# Side-chain changes in a minibinder against TnpV

The target was the TnpV protein of Fusobacterium.

Target sequence: MKKEILAGKEYIVENGLYYPVNKECIFEKMGGAYRLVEIDKEYNVEVLVPDIEFEDIDNSKLNSIGRARLKYLQDYDKDKYLVFIATGELMSHLLSIQEEAEQMRENMLPSMKKEWGLTEQLKIDDQMKWVGLMNNLEATIKEIIFKELVYV

Starting binder sequence: MSVKEQALELYGEVKEYLDEVPDPNEEMMRALIKIMSKVGSVLLDEDPELAERIFEEAEEIFDEMER

In silico complex, binder last:
Amino acid sequence: MKKEILAGKEYIVENGLYYPVNKECIFEKMGGAYRLVEIDKEYNVEVLVPDIEFEDIDNSKLNSIGRARLKYLQDYDKDKYLVFIATGELMSHLLSIQEEAEQMRENMLPSMKKEWGLTEQLKIDDQMKWVGLMNNLEATIKEIIFKELVYV
Amino acid sequence: MSVKEQALELYGEVKEYLDEVPDPNEEMMRALIKIMSKVGSVLLDEDPELAERIFEEAEEIFDEMER
């Protein structure tokens, strides 16, 4: 445990972050830390600034399911949305929904193909029927995924 | 978007929520306090009057939660 005193206030220093021993404001009471920033190199002036990071939502990692889940939270479930923001878990949640959706599709597809008679033989025997059933199956899977994972 | 711009947008969402939900449960109170404490800290340099109001609002919620 490394301690330093800066401007009459005691800090525990870990990994370059300054944690006040005596918590004086709500930021500090909620576990906030500071980092030391040089503001004037000529006179060696440094100040402590809050070490604050808001979660970055990387749209390049979101597919249509992830974007739909985000939109749903923003529009229809502000409680969950704000909790995810507060905990820094929004991006990880969206990615987990995307993974669950893919797993759900992979799990349903073989058995539903069998139930619906979507075989390679049907594709050979009646291609138009095969295409129609396949389109309907895909739409049905999408509806199930949205009801089970996106709109909850 | 800069951190300060993100903070202001998020504060707007917090205010909208509180206008619509006057009696949030404990989980929401914790979430709101956490968000507000970060927002106020980010804004302290640029708009100290607003930052102080945000801290006061968060303290009020914190006090109510601990009651």
């Amino acid at each position: 445990m490394k301690k330093e005193i800066l401007a009459g206030k005691e800090y525990i220093v870990e990994n370059g972050l300054y944690y006040p021993v005596n918590k004086e404001c709500i930021f500090e009471k909620m576990g906030g830390a500071y980092r030391l920033v040089e503001i004037d190199k000529e006179y060696n002036v440094e100040v402590l600034v809050p070490d604050i990071e808001f979660e970055d939502i990387d749209n390049s990692k979101l597919n249509s399911i992830g974007r739909a889940r985000l939109k749903y939270l923003q529009d229809y479930d502000k409680d969950k949305y704000l909790v995810f923001i507060a905990t820094g878990e929004l991006m990880s949640h969206l990615l987990s929904i995307q993974e669950e959706a893919e797993q759900m599709r992979e799990n349903m597809l073989p058995s539903m193909k069998k139930e619906w008679g979507l075989t390679e033989q049907l594709k050979i025997d009646d291609q138009m029927k095969w295409v129609g059933l396949m389109n309907n199956l895909e739409a049905t899977i999408k509806e199930i995924i949205f009801k089970e994972l996106v709109y909850v | 978007m800069s951190v300060k711009e993100q903070a202001l947008e998020l504060y707007g969402e917090v205010k909208e929520y509180l206008d619509e939900v006057p009696d949030p449960n404990e989980e929401m109170m914790r979430a709101l306090i956490k968000i507000m404490s970060k927002v106020g800290s980010v804004l302290l340099d640029e708009d100290p009057e607003l930052a102080e109001r945000i801290f006061e609002e968060a303290e009020e919620i914190f006090d109510e939660m601990e009651r």

All structures and binding outcomes were computational predictions rather than measurements.

## 1. I33->M and I35->Y

In binder helix 2, I33 lay against target I26 and M30, and I35 against target L82, I85 and A86. The model indicated that I33->M with I35->Y greatly weakened the interface. No reliable complex emerged, and both changes were discarded. Tyrosine may have been too bulky for the site at 35, although the methionine could also have contributed.

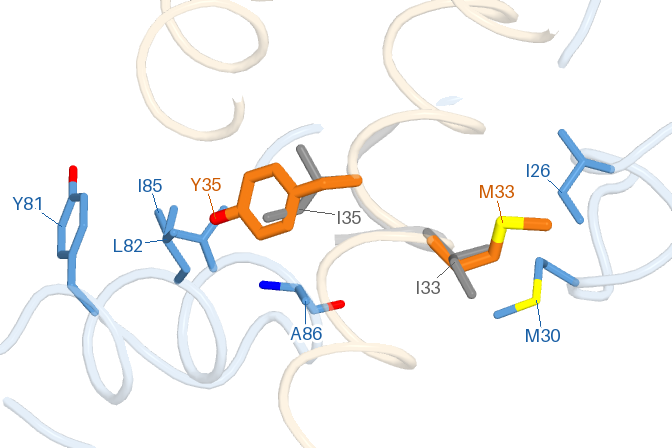
I35->Y and I33->M overlaid on the parent pose near target I26, M30, L82, I85 and A86, with old side chains gray, new ones orange and target residues blue. Dashes in these pictures mark polar contacts in a single prediction; the text goes by what most predictions agree on, which may be fewer bonds.

## 2. Q6->K, L10->Y and S41->F

In binder helix 1, Q6 grazed target F54 and L10 touched target F54 and I85; in helix 2, S41 met target P50 and I52. With these three changes, the binder was predicted to bind more strongly, and it became the parent sequence. K6 reached target D56, Y10 added a hydrogen bond to the backbone of target E55, and F41 extended to target F27. Broader hydrophobic coverage and a lysine beside an acidic loop plausibly helped, but no change was isolated.

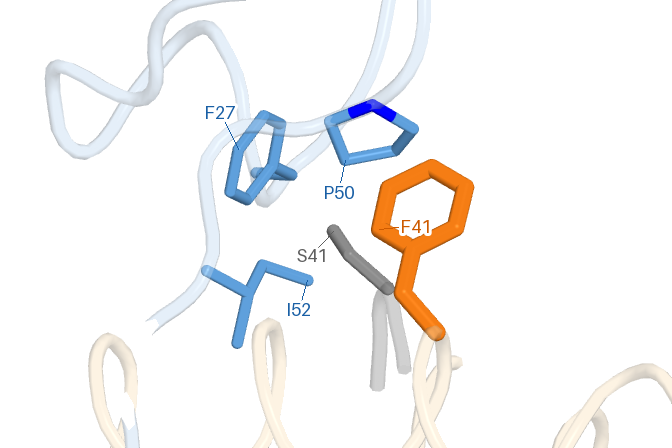
S41->F beside target F27, P50 and I52.

## 3. E27->V and K34->Y

In binder helix 2, E27 rested on target V83, and K34 on target M30 and A86. The E27->V, K34->Y mutant was expected to bind worse and was set aside. Y34 kept both partners, whereas V27 scarcely reached V83. Valine, though more hydrophobic, may have been too short.

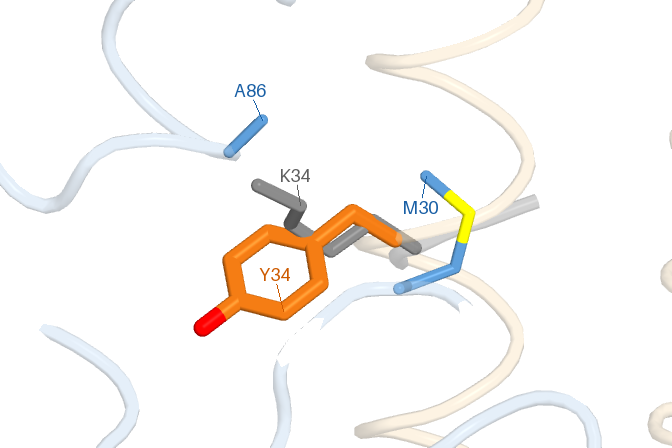
K34->Y beside target M30 and A86.

## 4. S37->L and V42->I

Along binder helix 2, S37 contacted target I26 and F27, and V42 contacted target F54. Once both were changed, the parent sequence was outperformed in predicted binding, and the mutant replaced it. Both positions kept their partners, while binder I35 gained contact with F54 and binder A7 lost it. Leucine probably suited the nonpolar I26 and F27 better than serine did, though the pairing left the credit uncertain.

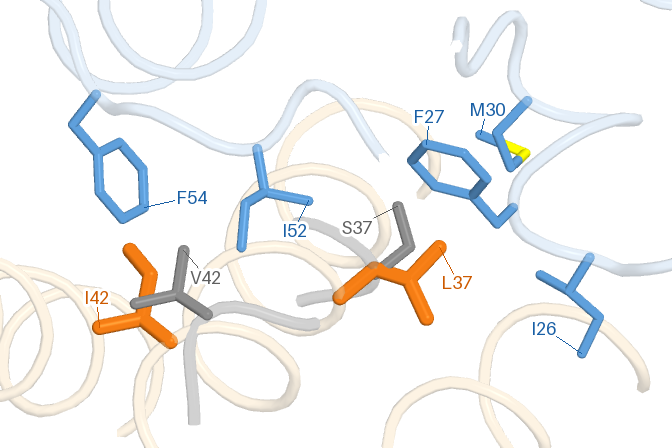
S37->L and V42->I among target I26, F27, M30, I52 and F54.

## 5. F62->Y

F62, in binder helix 3, lay against target I26, K29 and M30. Computed binding was essentially unchanged by F62->Y, so the parent sequence stayed. Y62 lost K29 but held I26 and M30, suggesting that the ring mattered more than the added hydroxyl.

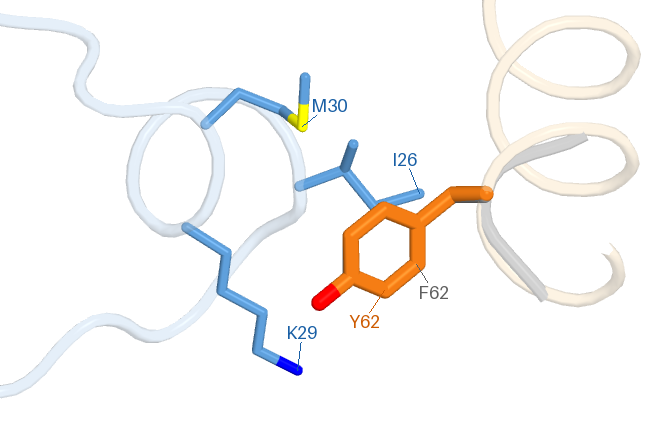
F62->Y beside target I26, K29 and M30.

## 6. K38->N

K38, in binder helix 2, touched I52 and F54 in a target loop. Against the parent sequence, the predicted binding of K38->N was judged equivalent, and the change was not kept. N38 retained I52, gave up F54 and hydrogen-bonded to the backbone of target E53, apparently an even exchange.

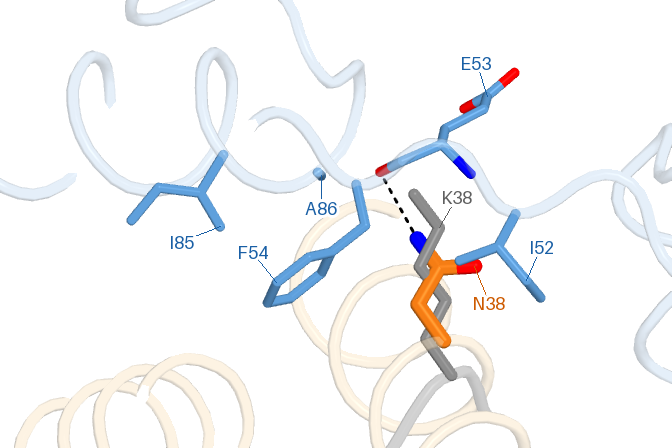
K38->N beside target I52, E53 and F54.

## 7. R30->M, I33->F and I35->W

In binder helix 2, R30 and I33 both touched target M30, while I35 sat among target F54, L82, I85 and A86. According to the model, the three changes severely weakened the interface, and none was retained. No dependable pose was found. An aromatic at 35 may again have crowded the target helix, but its effect could not be separated from the others.

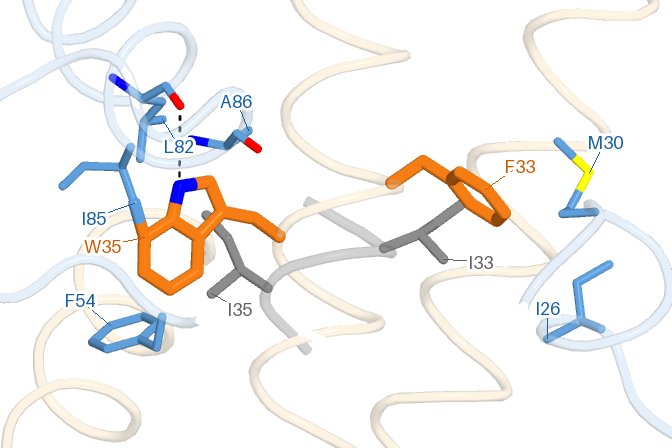
I35->W and I33->F near target I26, M30, F54, L82, I85 and A86.

## 8. Y17->F and I33->M

Y17, in binder helix 1, lay along target K78, D79 and L82 and hydrogen-bonded to D79; binder I33 touched target M30. Changed at both positions, the binder was predicted to bind less strongly, and the parent sequence stood. M33 still met M30 and F17 kept its neighbors, but the hydrogen bond vanished with the hydroxyl, a likely cost. That a complex formed with M33 also pointed toward Y35 as the main difficulty in the first mutant.

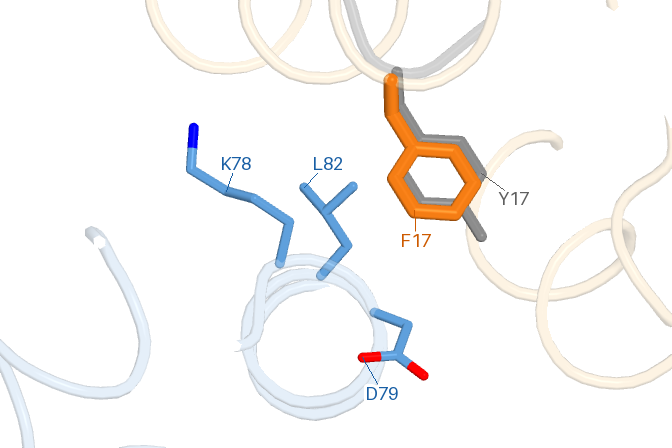
Y17->F beside target K78, D79 and L82.

## 9. Y10->I and I33->Y

Binder Y10 covered target F54 and I85, and binder I33 met target M30. The Y10->I, I33->Y mutant bound far worse in the prediction and was dropped. I10 kept both partners, but Y33 made no stable contact. Binder R30 and K34 also lost target M30, and binder L37 lost target I26. Tyrosine at 33 may have unsettled this patch, perhaps compounded by the smaller side chain at 10.

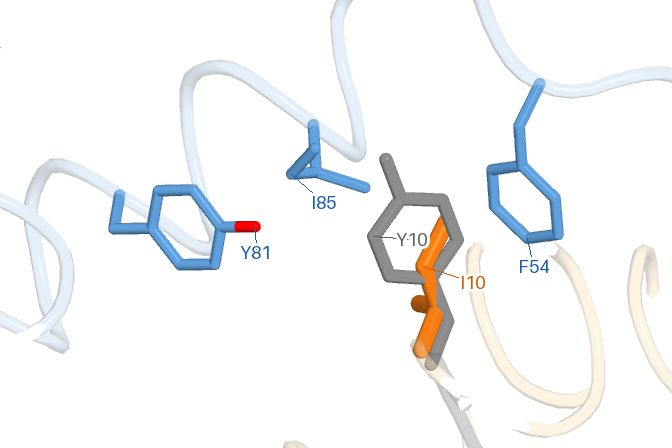
Y10->I beside target F54, Y81 and I85.

## 10. M28->K and F62->L

M28, in binder helix 2, touched target D79 and L82, while binder F62 spanned target I26, K29 and M30. After these changes, the parent sequence remained the better predicted binder and was retained. K28 stayed near D79 without forming a salt bridge and traded L82 for target V83; L62 reached only I26. Reduced nonpolar coverage at either site could have explained the decline.

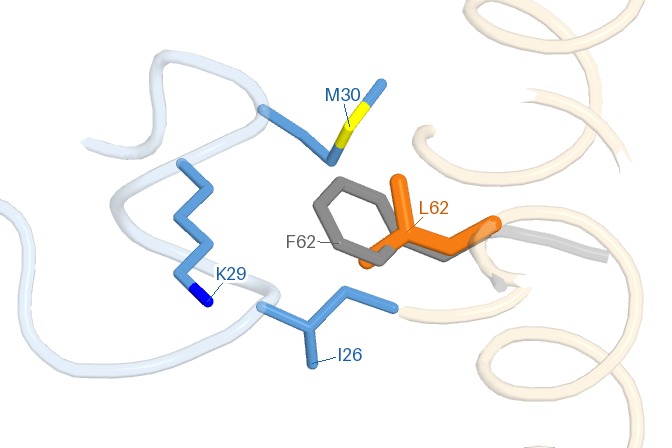
F62->L beside target I26, K29 and M30.

## 11. Y10->L and M28->K

In the parent sequence, Y10 contacted target F54 and I85, and M28 contacted target D79 and L82. The predicted effect of Y10->L with M28->K was a large loss, and both were rejected. L10 kept its partners, and K28 again exchanged L82 for V83. The steeper fall than in the previous K28 mutant suggested that the ring at 10 was valuable.

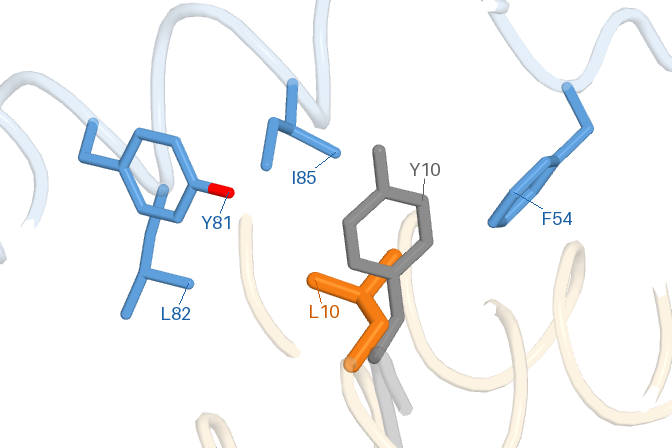
Y10->L beside target F54, Y81, L82 and I85.

## 12. M28->V and K38->T

Binder M28 met target D79 and L82, and binder K38 met target I52 and F54. When the double mutant was compared with the parent sequence, its computed binding was about equal, so it was not adopted. V28 touched only D79, while T38 added target E53. Contact between position 28 and L82 thus seemed dispensable, unless threonine compensated; lysine's charge may have been the greater problem there.

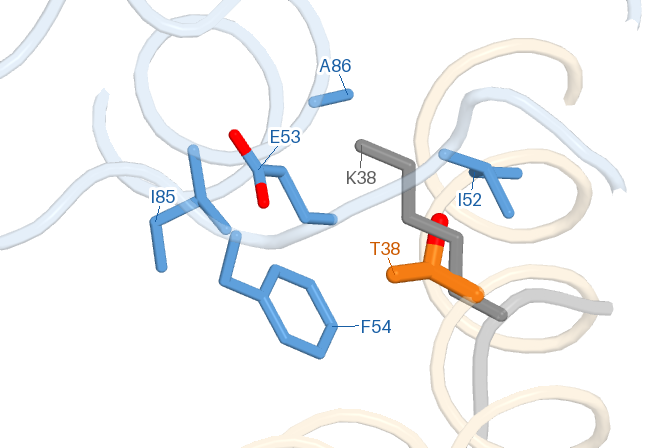
K38->T beside target I52, E53 and F54.

## 13. I42->A

I42, in binder helix 2, rested on target F54. The model found that I42->A strengthened the interface, and this mutant became the parent sequence. A42 still touched F54, which now also met binder K6 and A7, though no longer I35. The smaller side chain probably let F54 settle closer to helix 1. This also implied that L37 had carried the earlier gain it shared with I42.

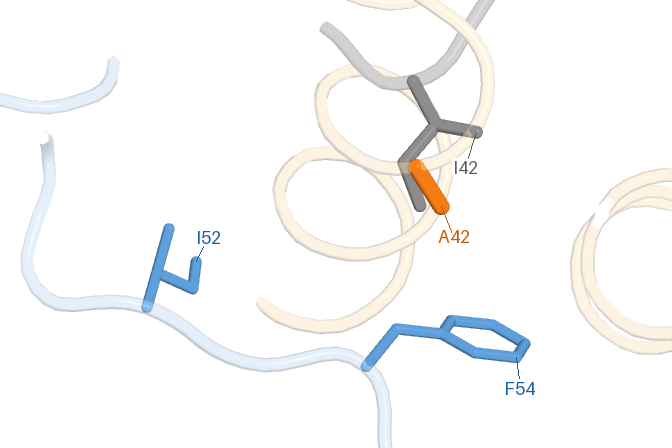
I42->A beside target I52 and F54.

## 14. A7->S, Y17->F and K38->R

A7, in binder helix 1, touched target F54, and binder Y17 hydrogen-bonded to target D79. Binder K38 contacted target I52 and A86, bonded to the E53 backbone and formed a salt bridge with E55. With all three changed, the binder was expected to bind less strongly, and the parent sequence was kept. S7 still met F54, F17 lost D79, and R38 exchanged the salt bridge for further backbone hydrogen bonds to target A86 and T87. Those bonds apparently did not offset the lost polar pairings or a hydroxyl placed against F54.

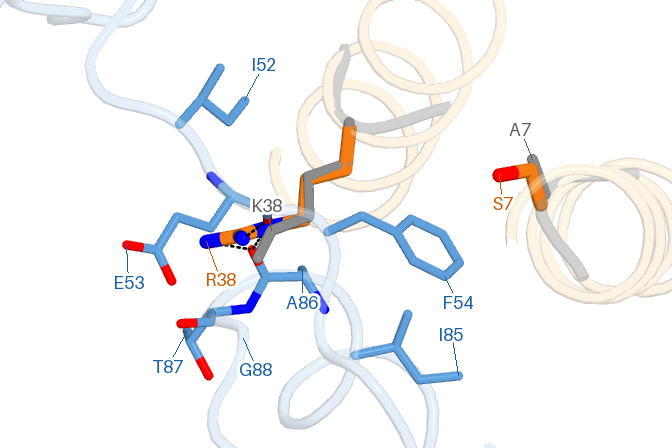
K38->R and A7->S near target I52, E53, F54, A86 and T87.

## 15. E13->R, R30->S and I33->Q

E13, in binder helix 1, formed a salt bridge with target K78 and touched Y81. Binder R30 met target M30, and binder I33 met target I26 and M30. The triple mutant was predicted to bind much worse and was abandoned. It gave no credible pose. Arginine may have repelled K78, while serine and glutamine offered the hydrophobic patch little.

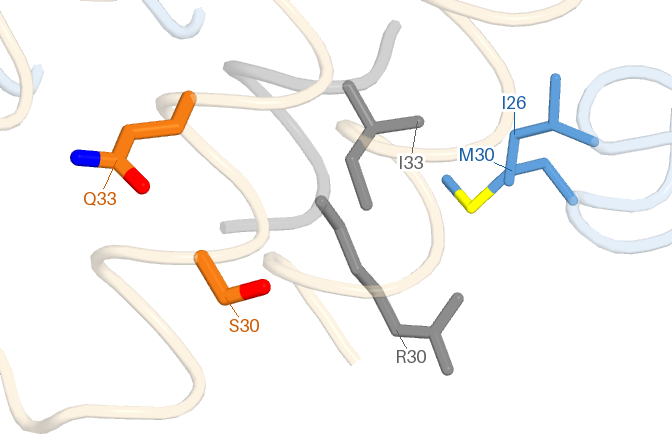
I33->Q and R30->S overlaid on the parent pose near target I26 and M30.

## 16. Y10->W

Binder Y10 lay against target F54 and I85. With Y10->W, the parent sequence was matched in predicted binding and stayed in place. W10 kept both contacts, consistent with a site that accepted either large aromatic.

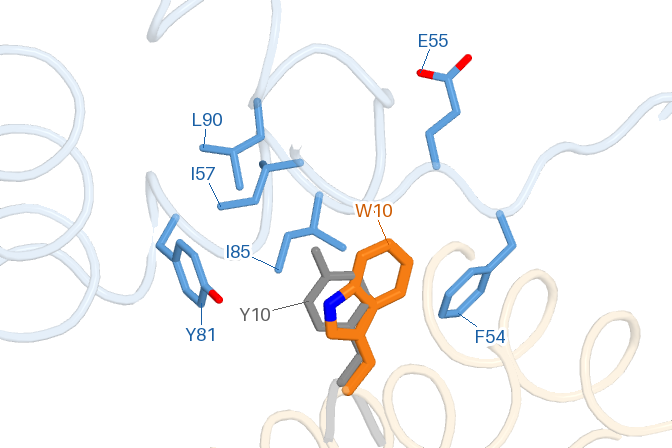
Y10->W near target F54, E55, Y81 and I85.

## 17. E13->D, I33->Y and F41->V

Binder E13 paired with target K78 and touched Y81, binder I33 met target I26 and M30, and binder F41 covered target F27, P50 and I52. The computed verdict on these changes was a loss, and none was carried forward. D13 hydrogen-bonded to Y81 but lost the salt bridge, which binder E16 took over. Y33 only brushed target C25 and F27, and V41 no longer reached F27. Poorer packing around I26 and F27 was a plausible cause.

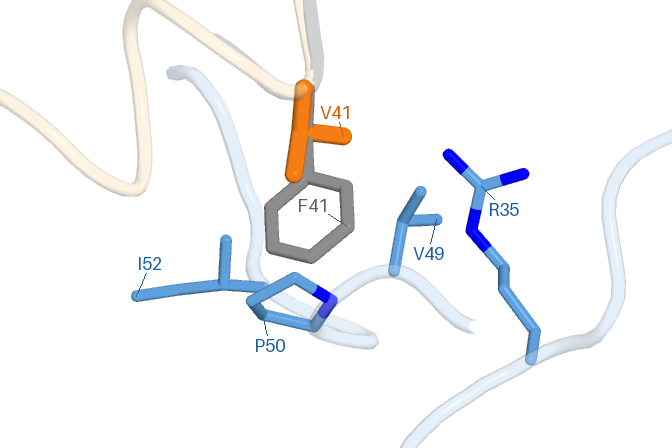
F41->V, with the earlier binder overlaid on the new pose, near target V49, P50 and I52.

## 18. A7->F

Binder A7 sat against target F54. Set against the parent sequence, the modelled binding of A7->F was judged worse, and alanine was retained. F7 touched F54, but binder K6 and Y10 lost that contact, and K6 also lost target D56. The added ring probably displaced F54 from its other partners.

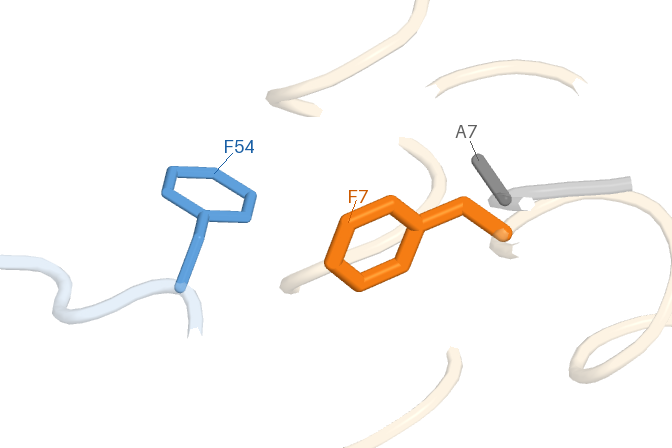
A7->F beside target F54.

## Final design and target preferences

The best design was mutant 13, which carried Q6->K, L10->Y, S37->L, S41->F and V42->A. Its interface was confidently modelled, and it was predicted to bind far better than the starting binder.

Final binder sequence: MSVKEKALEYYGEVKEYLDEVPDPNEEMMRALIKIMLKVGFALLDEDPELAERIFEEAEEIFDEMER

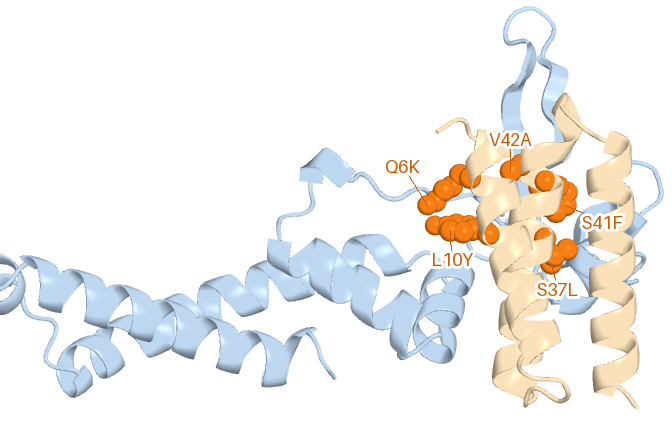
The final complex, with the target pale blue, the binder pale orange and side chains differing from the start as orange spheres.

Around target F54, the predictions favored small side chains at binder positions 7 and 42, with tyrosine or tryptophan at 10 and K6 near target D56. Over target I26, F27 and M30, they favored hydrophobic coverage by binder I33, L37, F41 and an aromatic at 62, with F41 also reaching target P50 and I52. Against the target helix spanning K78 to A86, they favored binder I35 for packing, Y17 for its hydrogen bond to D79, and E13 opposite K78. Binder position 38 tolerated asparagine or threonine as well as lysine.

The predictions disfavored added bulk at binder positions 7 and 42, aromatics at 35, aliphatic residues at 10, lysine at 28, removal of the Y17 hydroxyl and every replacement tried for I33. Only the preferences for small residues at 7 and 42 and the tolerances at 10, 38 and 62 rested on single changes; the others were inferred from combined mutants.